Designing a minibinder for a phage ABA sandwich domain protein

The target is a phage ABA sandwich domain-containing protein from Sporomusaceae.

Target sequence: MNEKFLQMKPGRDLDIAVALEVMGFIWLKHLLQFSAELAVKWLGTPADIEQSGGVYTALTKESEMVSLKLRENFDEAVPAFSTEMGSAQKVIEHMNAIGYVYNLENRIVECQSVYYASFKKDGIQSEVASAGFATELEAIAKAALVAVLSDREK

Starting binder sequence: SVEILEADLAEMRSVGESLANAYSRHPGAAASGPADQARIDREGRAFGQRVLEVLIEEYIAYKRRQMQ

Co-folded model of the target and the binder:
Amino acid sequence: MNEKFLQMKPGRDLDIAVALEVMGFIWLKHLLQFSAELAVKWLGTPADIEQSGGVYTALTKESEMVSLKLRENFDEAVPAFSTEMGSAQKVIEHMNAIGYVYNLENRIVECQSVYYASFKKDGIQSEVASAGFATELEAIAKAALVAVLSDREK
Amino acid sequence: SVEILEADLAEMRSVGESLANAYSRHPGAAASGPADQARIDREGRAFGQRVLEVLIEEYIAYKRRQMQ
Repeated sequence: MNEKFLQMKPGRDLDIAVALEVMGFIWLKHLLQFSAELAVKWLGTPADIEQSGGVYTALTKESEMVSLKLRENFDEAVPAFSTEMGSAQKVIEHMNAIGYVYNLENRIVECQSVYYASFKKDGIQSEVASAGFATELEAIAKAALVAVLSDREK
Repeated sequence: SVEILEADLAEMRSVGESLANAYSRHPGAAASGPADQARIDREGRAFGQRVLEVLIEEYIAYKRRQMQ
């Protein structure tokens, strides 16, 4: 598995990774009636499709992602999973709901707090241990990503 | 100069409002009280307004391309 996300700093890019890989966010489109080539592309959830009455649809092909001509993709509705505790708590709750057991350990290393988070699924021997990070929020976000992506590879 | 049709503006406003309303329903946007809910609603309205502003810019650009 590509571990590029381990090098991400807390912030928007890491939050988008958590949204897409852990929290079930998907890219959505809404075609505009006045133009055949313009669409609103935004990062939302399957529930947004239902609540829109089918006006929003999932972007399921890479070619659709490239061919739509709106200058910006909207991801502002993605919660601050890596920088806000309330949002990180929702990551923990989600991971618990899909069968993972959460653990957090705080240690002092070289006079600095270092946080080790993990999500372990019952019966899985190969869960990857988390690395230590400067904040619990970064540790939680990355541990969730590692757990989900490692489980998928099996 | 580009004229913005009222029906098109209404559509763009509707998109912004729809996304603003969806903002508070996303996983991880949980409110833990009335003050949290007010903040989330305010953030959602700001998001919807930004969507509208971008759409208007893209609409104008689209109309200019049609004139060429």

Every structure and effect described here is a computed prediction, not a measurement.

Step 1. What happens when the binder goes from E to W at position 11 and F to V at position 47? Result: The design ranks far worse, and the starting sequence stays. Binder E11 touches target L32 and hydrogen bonds to the Q33 backbone, while binder F47 lies against target F74, E76 and A77. The variant cannot be placed reliably, so its contacts are unknown.

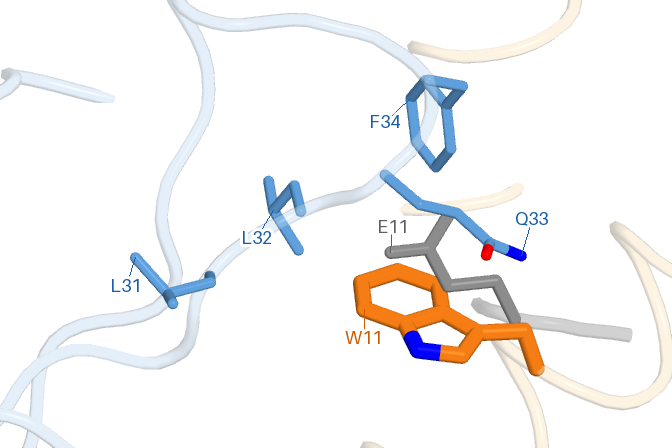
E to W at binder position 11, with the old side chain gray, the new one orange and target L32, Q33 and F34 blue. Each close-up shows one of several predicted models, with close polar atoms joined by dashes; only those that persist from model to model count as bonds in the text.

Step 2. What about D to E at position 36 and E to D at position 53? Result: The pair is predicted to be helpful and is carried forward in the best design so far. Both positions are on the binder's second helix, and neither has a steady target contact before or after. Elsewhere, binder H26 and L55 gain target P79 and L32 respectively, and binder Y62 loses target E37. These shifts do not clearly explain the improvement.

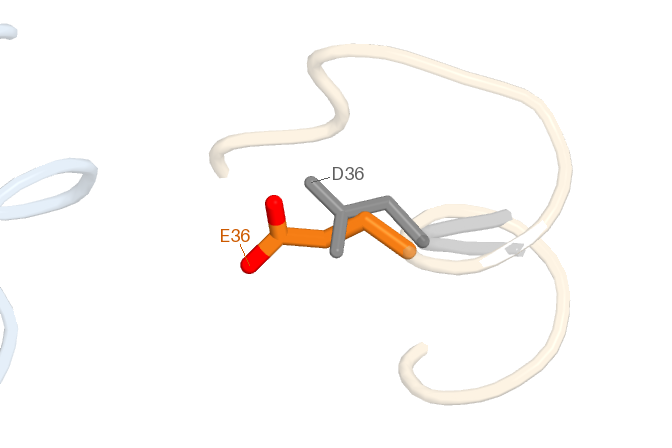
D to E at binder position 36, with no target residue near enough to draw.

Step 3. How do R to Q at position 39 and V to W at position 54 fare? Result: They rank far worse than the best design so far and are dropped. Neutral Q39 cannot keep the salt bridge from binder R39 to target E84. Binder W54 still meets target F74 but trades L70 for L38, and nearby binder E57 loses its salt bridge to target R71. The lost charge pairs or the added bulk could be responsible.

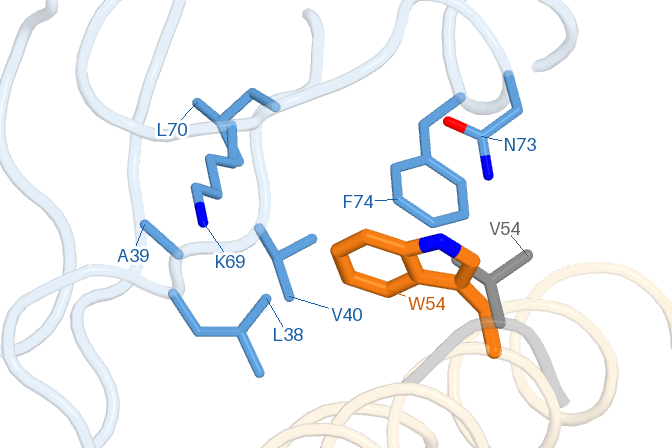
V to W at binder position 54, near target L38, L70 and F74.

Step 4. What follows from Y to V at position 59 and Y to W at position 62? Result: This design is expected to be a weaker binder and is set aside. Binder V59 still touches target F34, and binder W62 keeps target F34, S35 and L38 while adding a hydrogen bond to E37. Losses elsewhere, including binder L19 against target Y56, may outweigh that new bond.

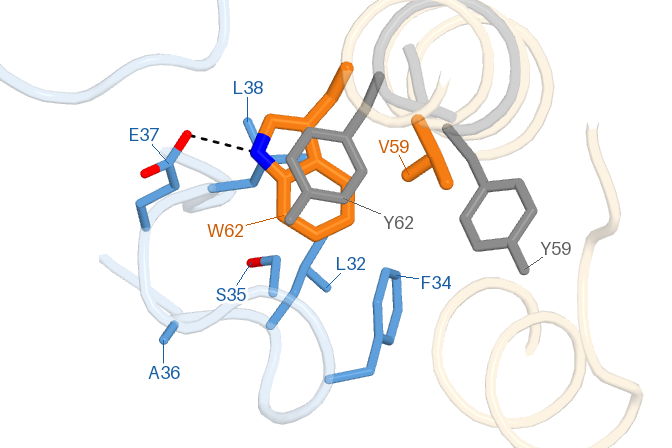
Y to V at binder position 59 and Y to W at position 62, beside target F34, S35, E37 and L38.

Step 5. What is the effect of V to I at position 54 and L to F at position 55? Result: The pair is expected to hurt greatly and is not kept. Binder V54 rests against target L70 and F74, whereas I54 has no lasting contact. Binder F55 retains target L32 and V40 but exchanges L70 for L38. Both replacements stay hydrophobic, which suggests that size and shape matter on this patch.

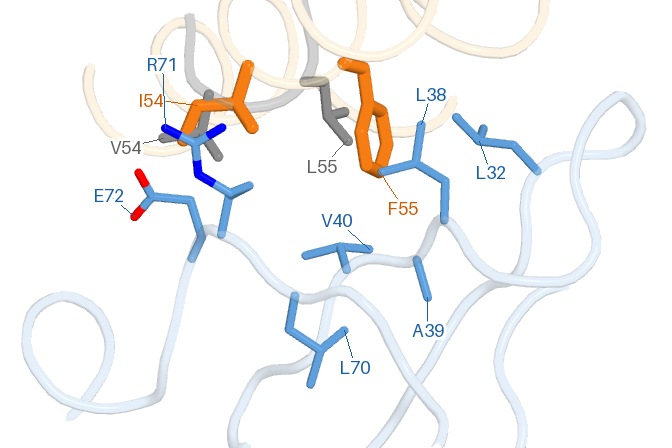
V to I at binder position 54 and L to F at position 55, near target L32, L38, V40 and L70.

Step 6. How does the design respond to A to E at position 10 and A to V at position 22? Result: It ranks worse, so both alanines stay in the first helix. Position 10 has no steady partner either way. Binder A22 sits against target W42, while V22 meets target D48 instead. A branched side chain may fit poorly beside that ring, though its effect is not isolated.

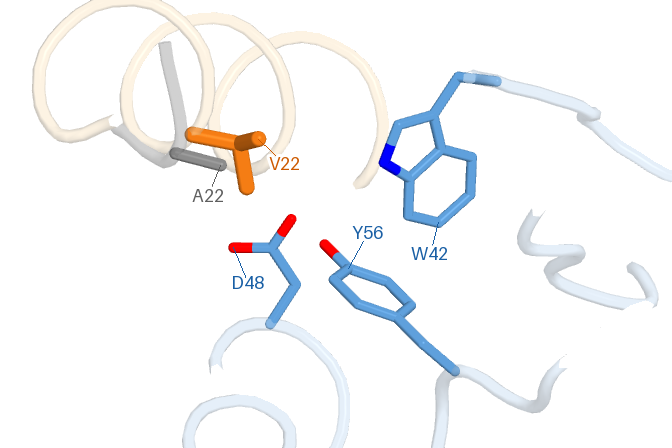
A to V at binder position 22, with target W42, D48 and Y56.

Step 7. What comes of D to M at position 8 and V to D at position 54? Result: The replacements are predicted to be very harmful and are discarded. Beforehand, binder D8 touches target F34, and binder V54 touches target L70 and F74. No dependable arrangement emerges for the variant. Placing a negative charge against those nonpolar side chains is a plausible cause.

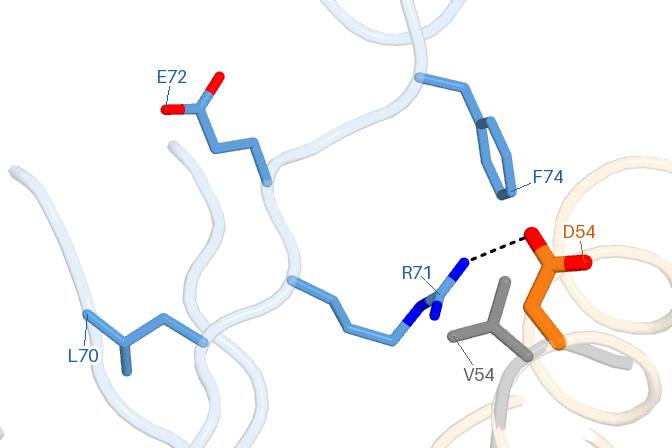
V to D at binder position 54, near target L70, R71, E72 and F74.

Step 8. What do Y to N at position 23 and E to Y at position 58 do? Result: The variant is expected to be a much weaker binder and is dropped. The shorter binder N23 keeps target A77 but no longer reaches E76. Binder Y58 meets target L68 and L70, where E58 meets L70 and R71. Removing an acid beside that arginine may be costly, as may losing the ring at position 23.

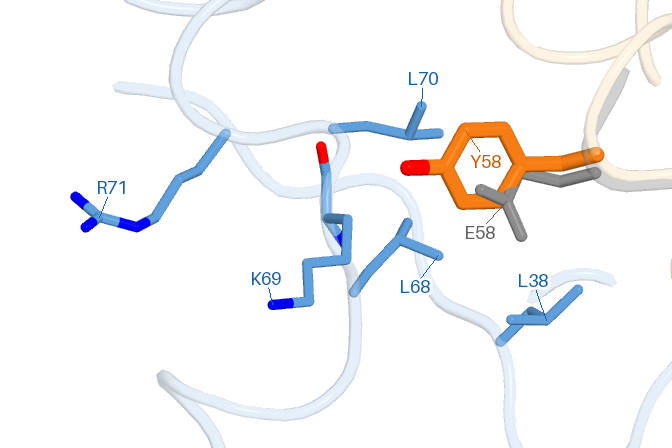
E to Y at binder position 58, beside target L68, L70 and R71.

Step 9. What about R to F at position 39 and Y to R at position 59? Result: The design ranks far worse, and neither replacement stays. The pair removes the charge that bridges to target E84 and the ring that lies against target F34. Either loss could matter, but the modelled complex is too uncertain to show new contacts.

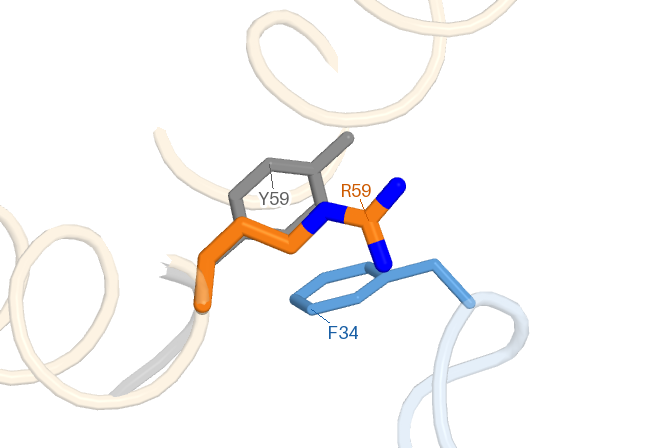
Y to R at binder position 59, next to target F34.

Step 10. How do E to D at position 11 and E to R at position 58 turn out? Result: They are expected to hurt badly and are left out. The shorter binder D11 holds the target Q33 backbone but loses L32 and the hydrogen bond to H30. Binder R58 leaves target R71 and bonds to the K69 backbone, and binder E57 loses its bridge to R71. Reduced reach and repulsion between arginines are both possible explanations.

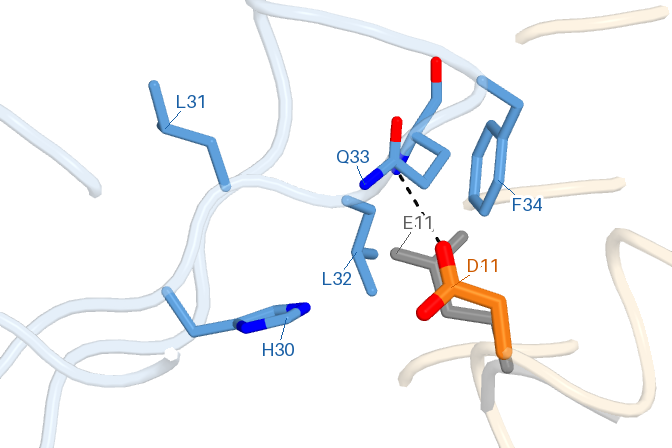
E to D at binder position 11, with target H30, L32 and Q33.

Step 11. What changes with L to V at position 19 and R to L at position 25? Result: The pair is predicted to be harmful and is not adopted. Binder L19 spans target W42 and Y56, but V19 reaches only W42. Binder L25 cannot make the hydrogen bond that R25 offers target Q51. The first helix may need that nonpolar reach, that polar contact, or both.

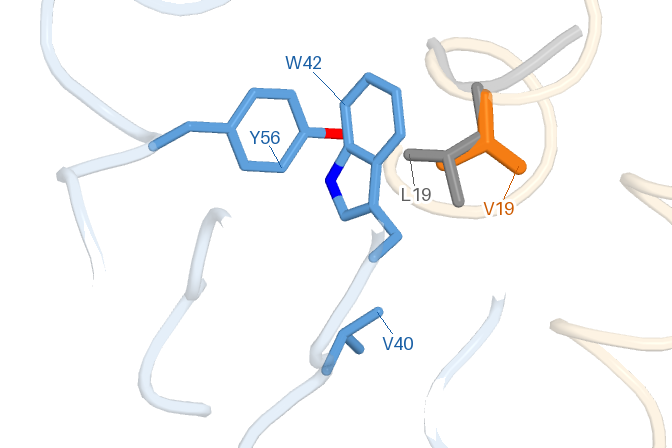
L to V at binder position 19, near target V40, W42 and Y56.

Step 12. What if F to V at position 47 is combined with E to Y at position 58? Result: The combination ranks far worse and is discarded. Binder V47 keeps target E76 but loses F74, and binder Y58 keeps target L70 but loses R71. An aromatic pairing and a favorable charge are plausibly both missed, and their shares cannot be separated.

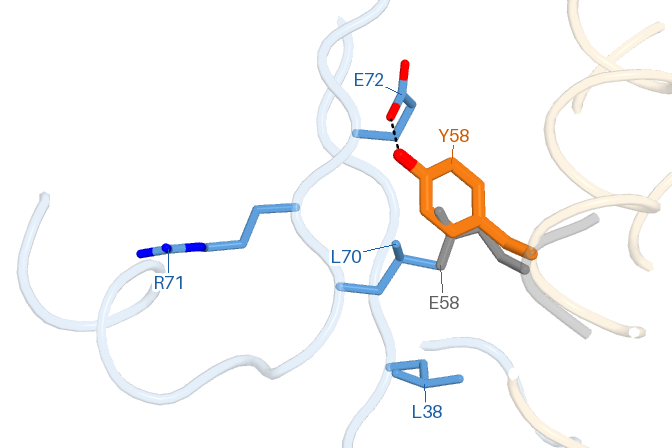
E to Y at binder position 58, with target L38, L70, R71 and E72.

Step 13. Where do L to R at position 19 and E to Y at position 57 lead? Result: A much weaker binder is expected, so the best design so far stands. Binder L19 lies against aromatic target W42 and Y56, and binder E57 pairs with target R71. The variant has no trustworthy placement, perhaps because it adds a charge at the first site and removes one at the second.

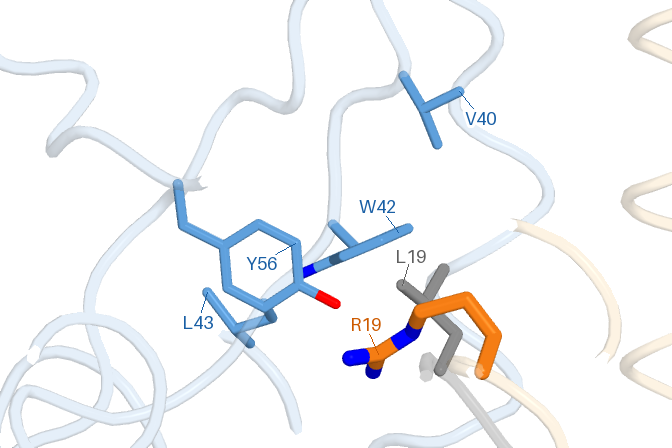
L to R at binder position 19, beside target V40, W42 and Y56.

Step 14. What is the outcome of D to L at position 8 and E to Y at position 58? Result: This design ranks far worse and is set aside. Binder D8 contacts target F34, and binder E58 contacts target L70 and R71, but the variant's contacts cannot be read with confidence. Y58 has now fared badly with different partners, which casts suspicion on it without isolating it.

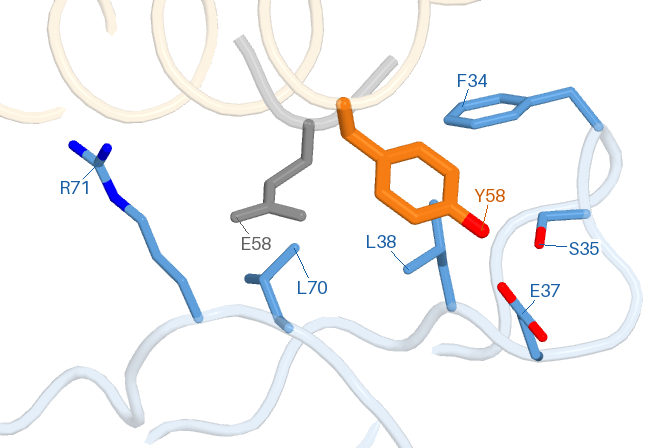
E to Y at binder position 58, overlaid on the earlier design's pose near target L38, L70 and R71.

Step 15. How about E to M at position 11 and Y to I at position 62? Result: The replacements are predicted to be very harmful and are dropped. Binder M11 touches target L32, Q33 and F34 but lacks the hydrogen bonds to H30 and Q33. Binder I62 only grazes target S35 and L38 and loses F34. Nonpolar surface alone seems a poor substitute for the glutamate's bonds or the tyrosine's broad ring.

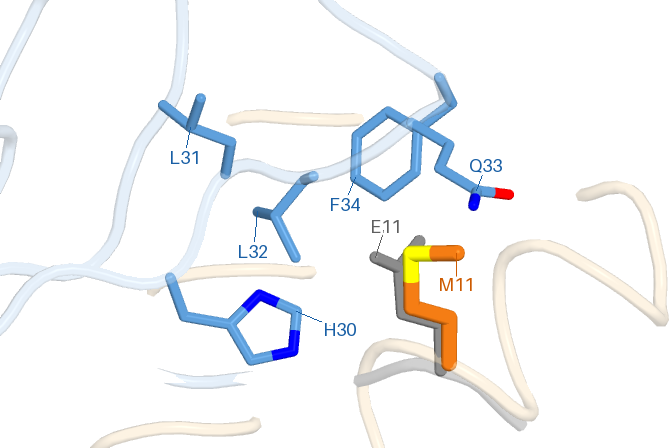
E to M at binder position 11, near target H30, L32, Q33 and F34.

Step 16. What happens with P to L at position 27 and E to R at position 43? Result: The variant is expected to be a much stronger binder and becomes the best design so far. Binder P27 touches target F25, whereas L27 lies against target A77 and P79. Binder L19 gains target F74 and binder A30 gains target K90, although binder R25 loses its hydrogen bond to target Q51. Leucine may suit this loop surface, and unlike proline it can donate a helical backbone hydrogen bond. Position 43 has no steady contact either way, but its charge reversal may also contribute.

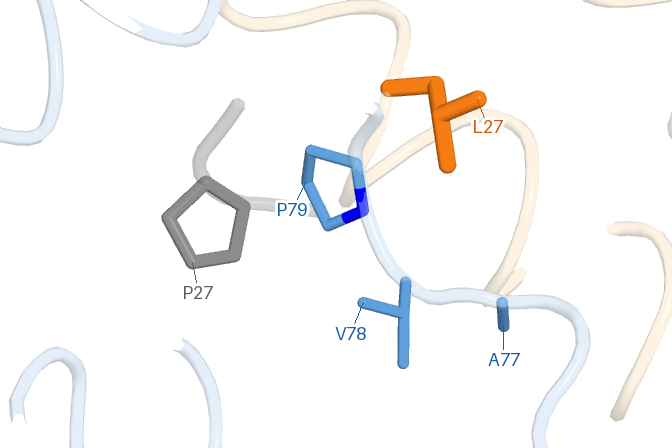
P to L at binder position 27, with the old binder overlaid on the new pose beside target A77, V78 and P79.

Step 17. What do H to R at position 26 and V to Y at position 54 bring? Result: The pair ranks worse than the best design so far and is not kept. Binder R26 preserves contacts with target F25, P79 and the A77 backbone, and turns the hydrogen bond to D48 into a salt bridge. Binder Y54 adds target R71 and E72 to F74. Losses elsewhere may offset these gains, since binder E11 no longer bonds to target H30 and binder L19 leaves target F74.

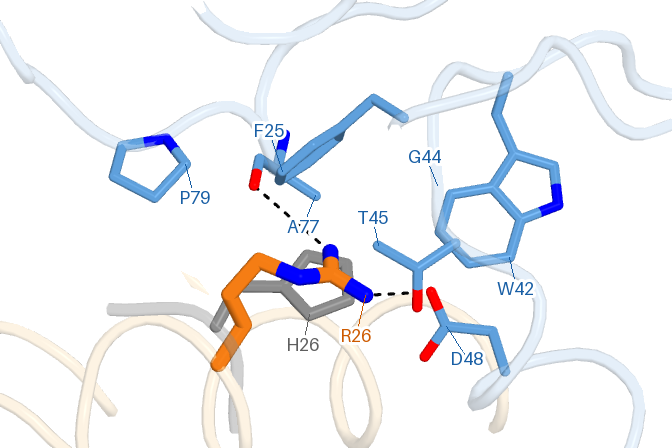
H to R at binder position 26, with target F25, D48, A77 and P79.

The best design overall ranks far better than the start and has a confidently predicted interface. It carries P to L at position 27, D to E at position 36, E to R at position 43 and E to D at position 53.

Final binder sequence: SVEILEADLAEMRSVGESLANAYSRHLGAAASGPAEQARIDRRGRAFGQRVLDVLIEEYIAYKRRQMQ

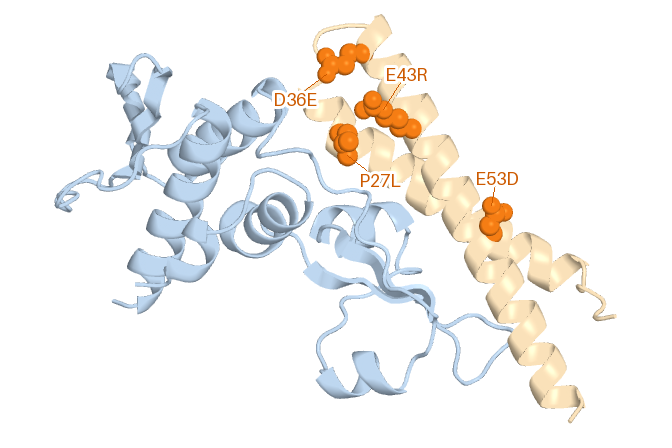
The whole final complex, with the target pale blue, the binder pale orange and side chains that differ from the start as orange spheres.

What does this target want from a binder? Replacements come in pairs here, so each preference is an inference. On the first helix, the predictions favor a long hydrogen-bonding E11 for target H30 and Q33, a hydrophobic L19 for target W42, Y56 and F74, and a small A22 beside target W42. Binder Y23, H26 and L27 cover the target loop from E76 to P79, while binder R25 and H26 offer polar partners to target D48.

On the second helix, they favor aromatic F47 against target F74, and aromatic Y59 and Y62 against target F34. Modestly sized nonpolar V54 and L55 suit target F74, V40 and L70, and acidic E57 and E58 complement target R71.

The predictions argue against extra bulk or charge at binder position 54, shorter side chains at 11 and 19, and loss of the aromatic rings or of the acids facing target R71. They also favor judging the interface as a whole, since a new bond at one position can come with losses at others.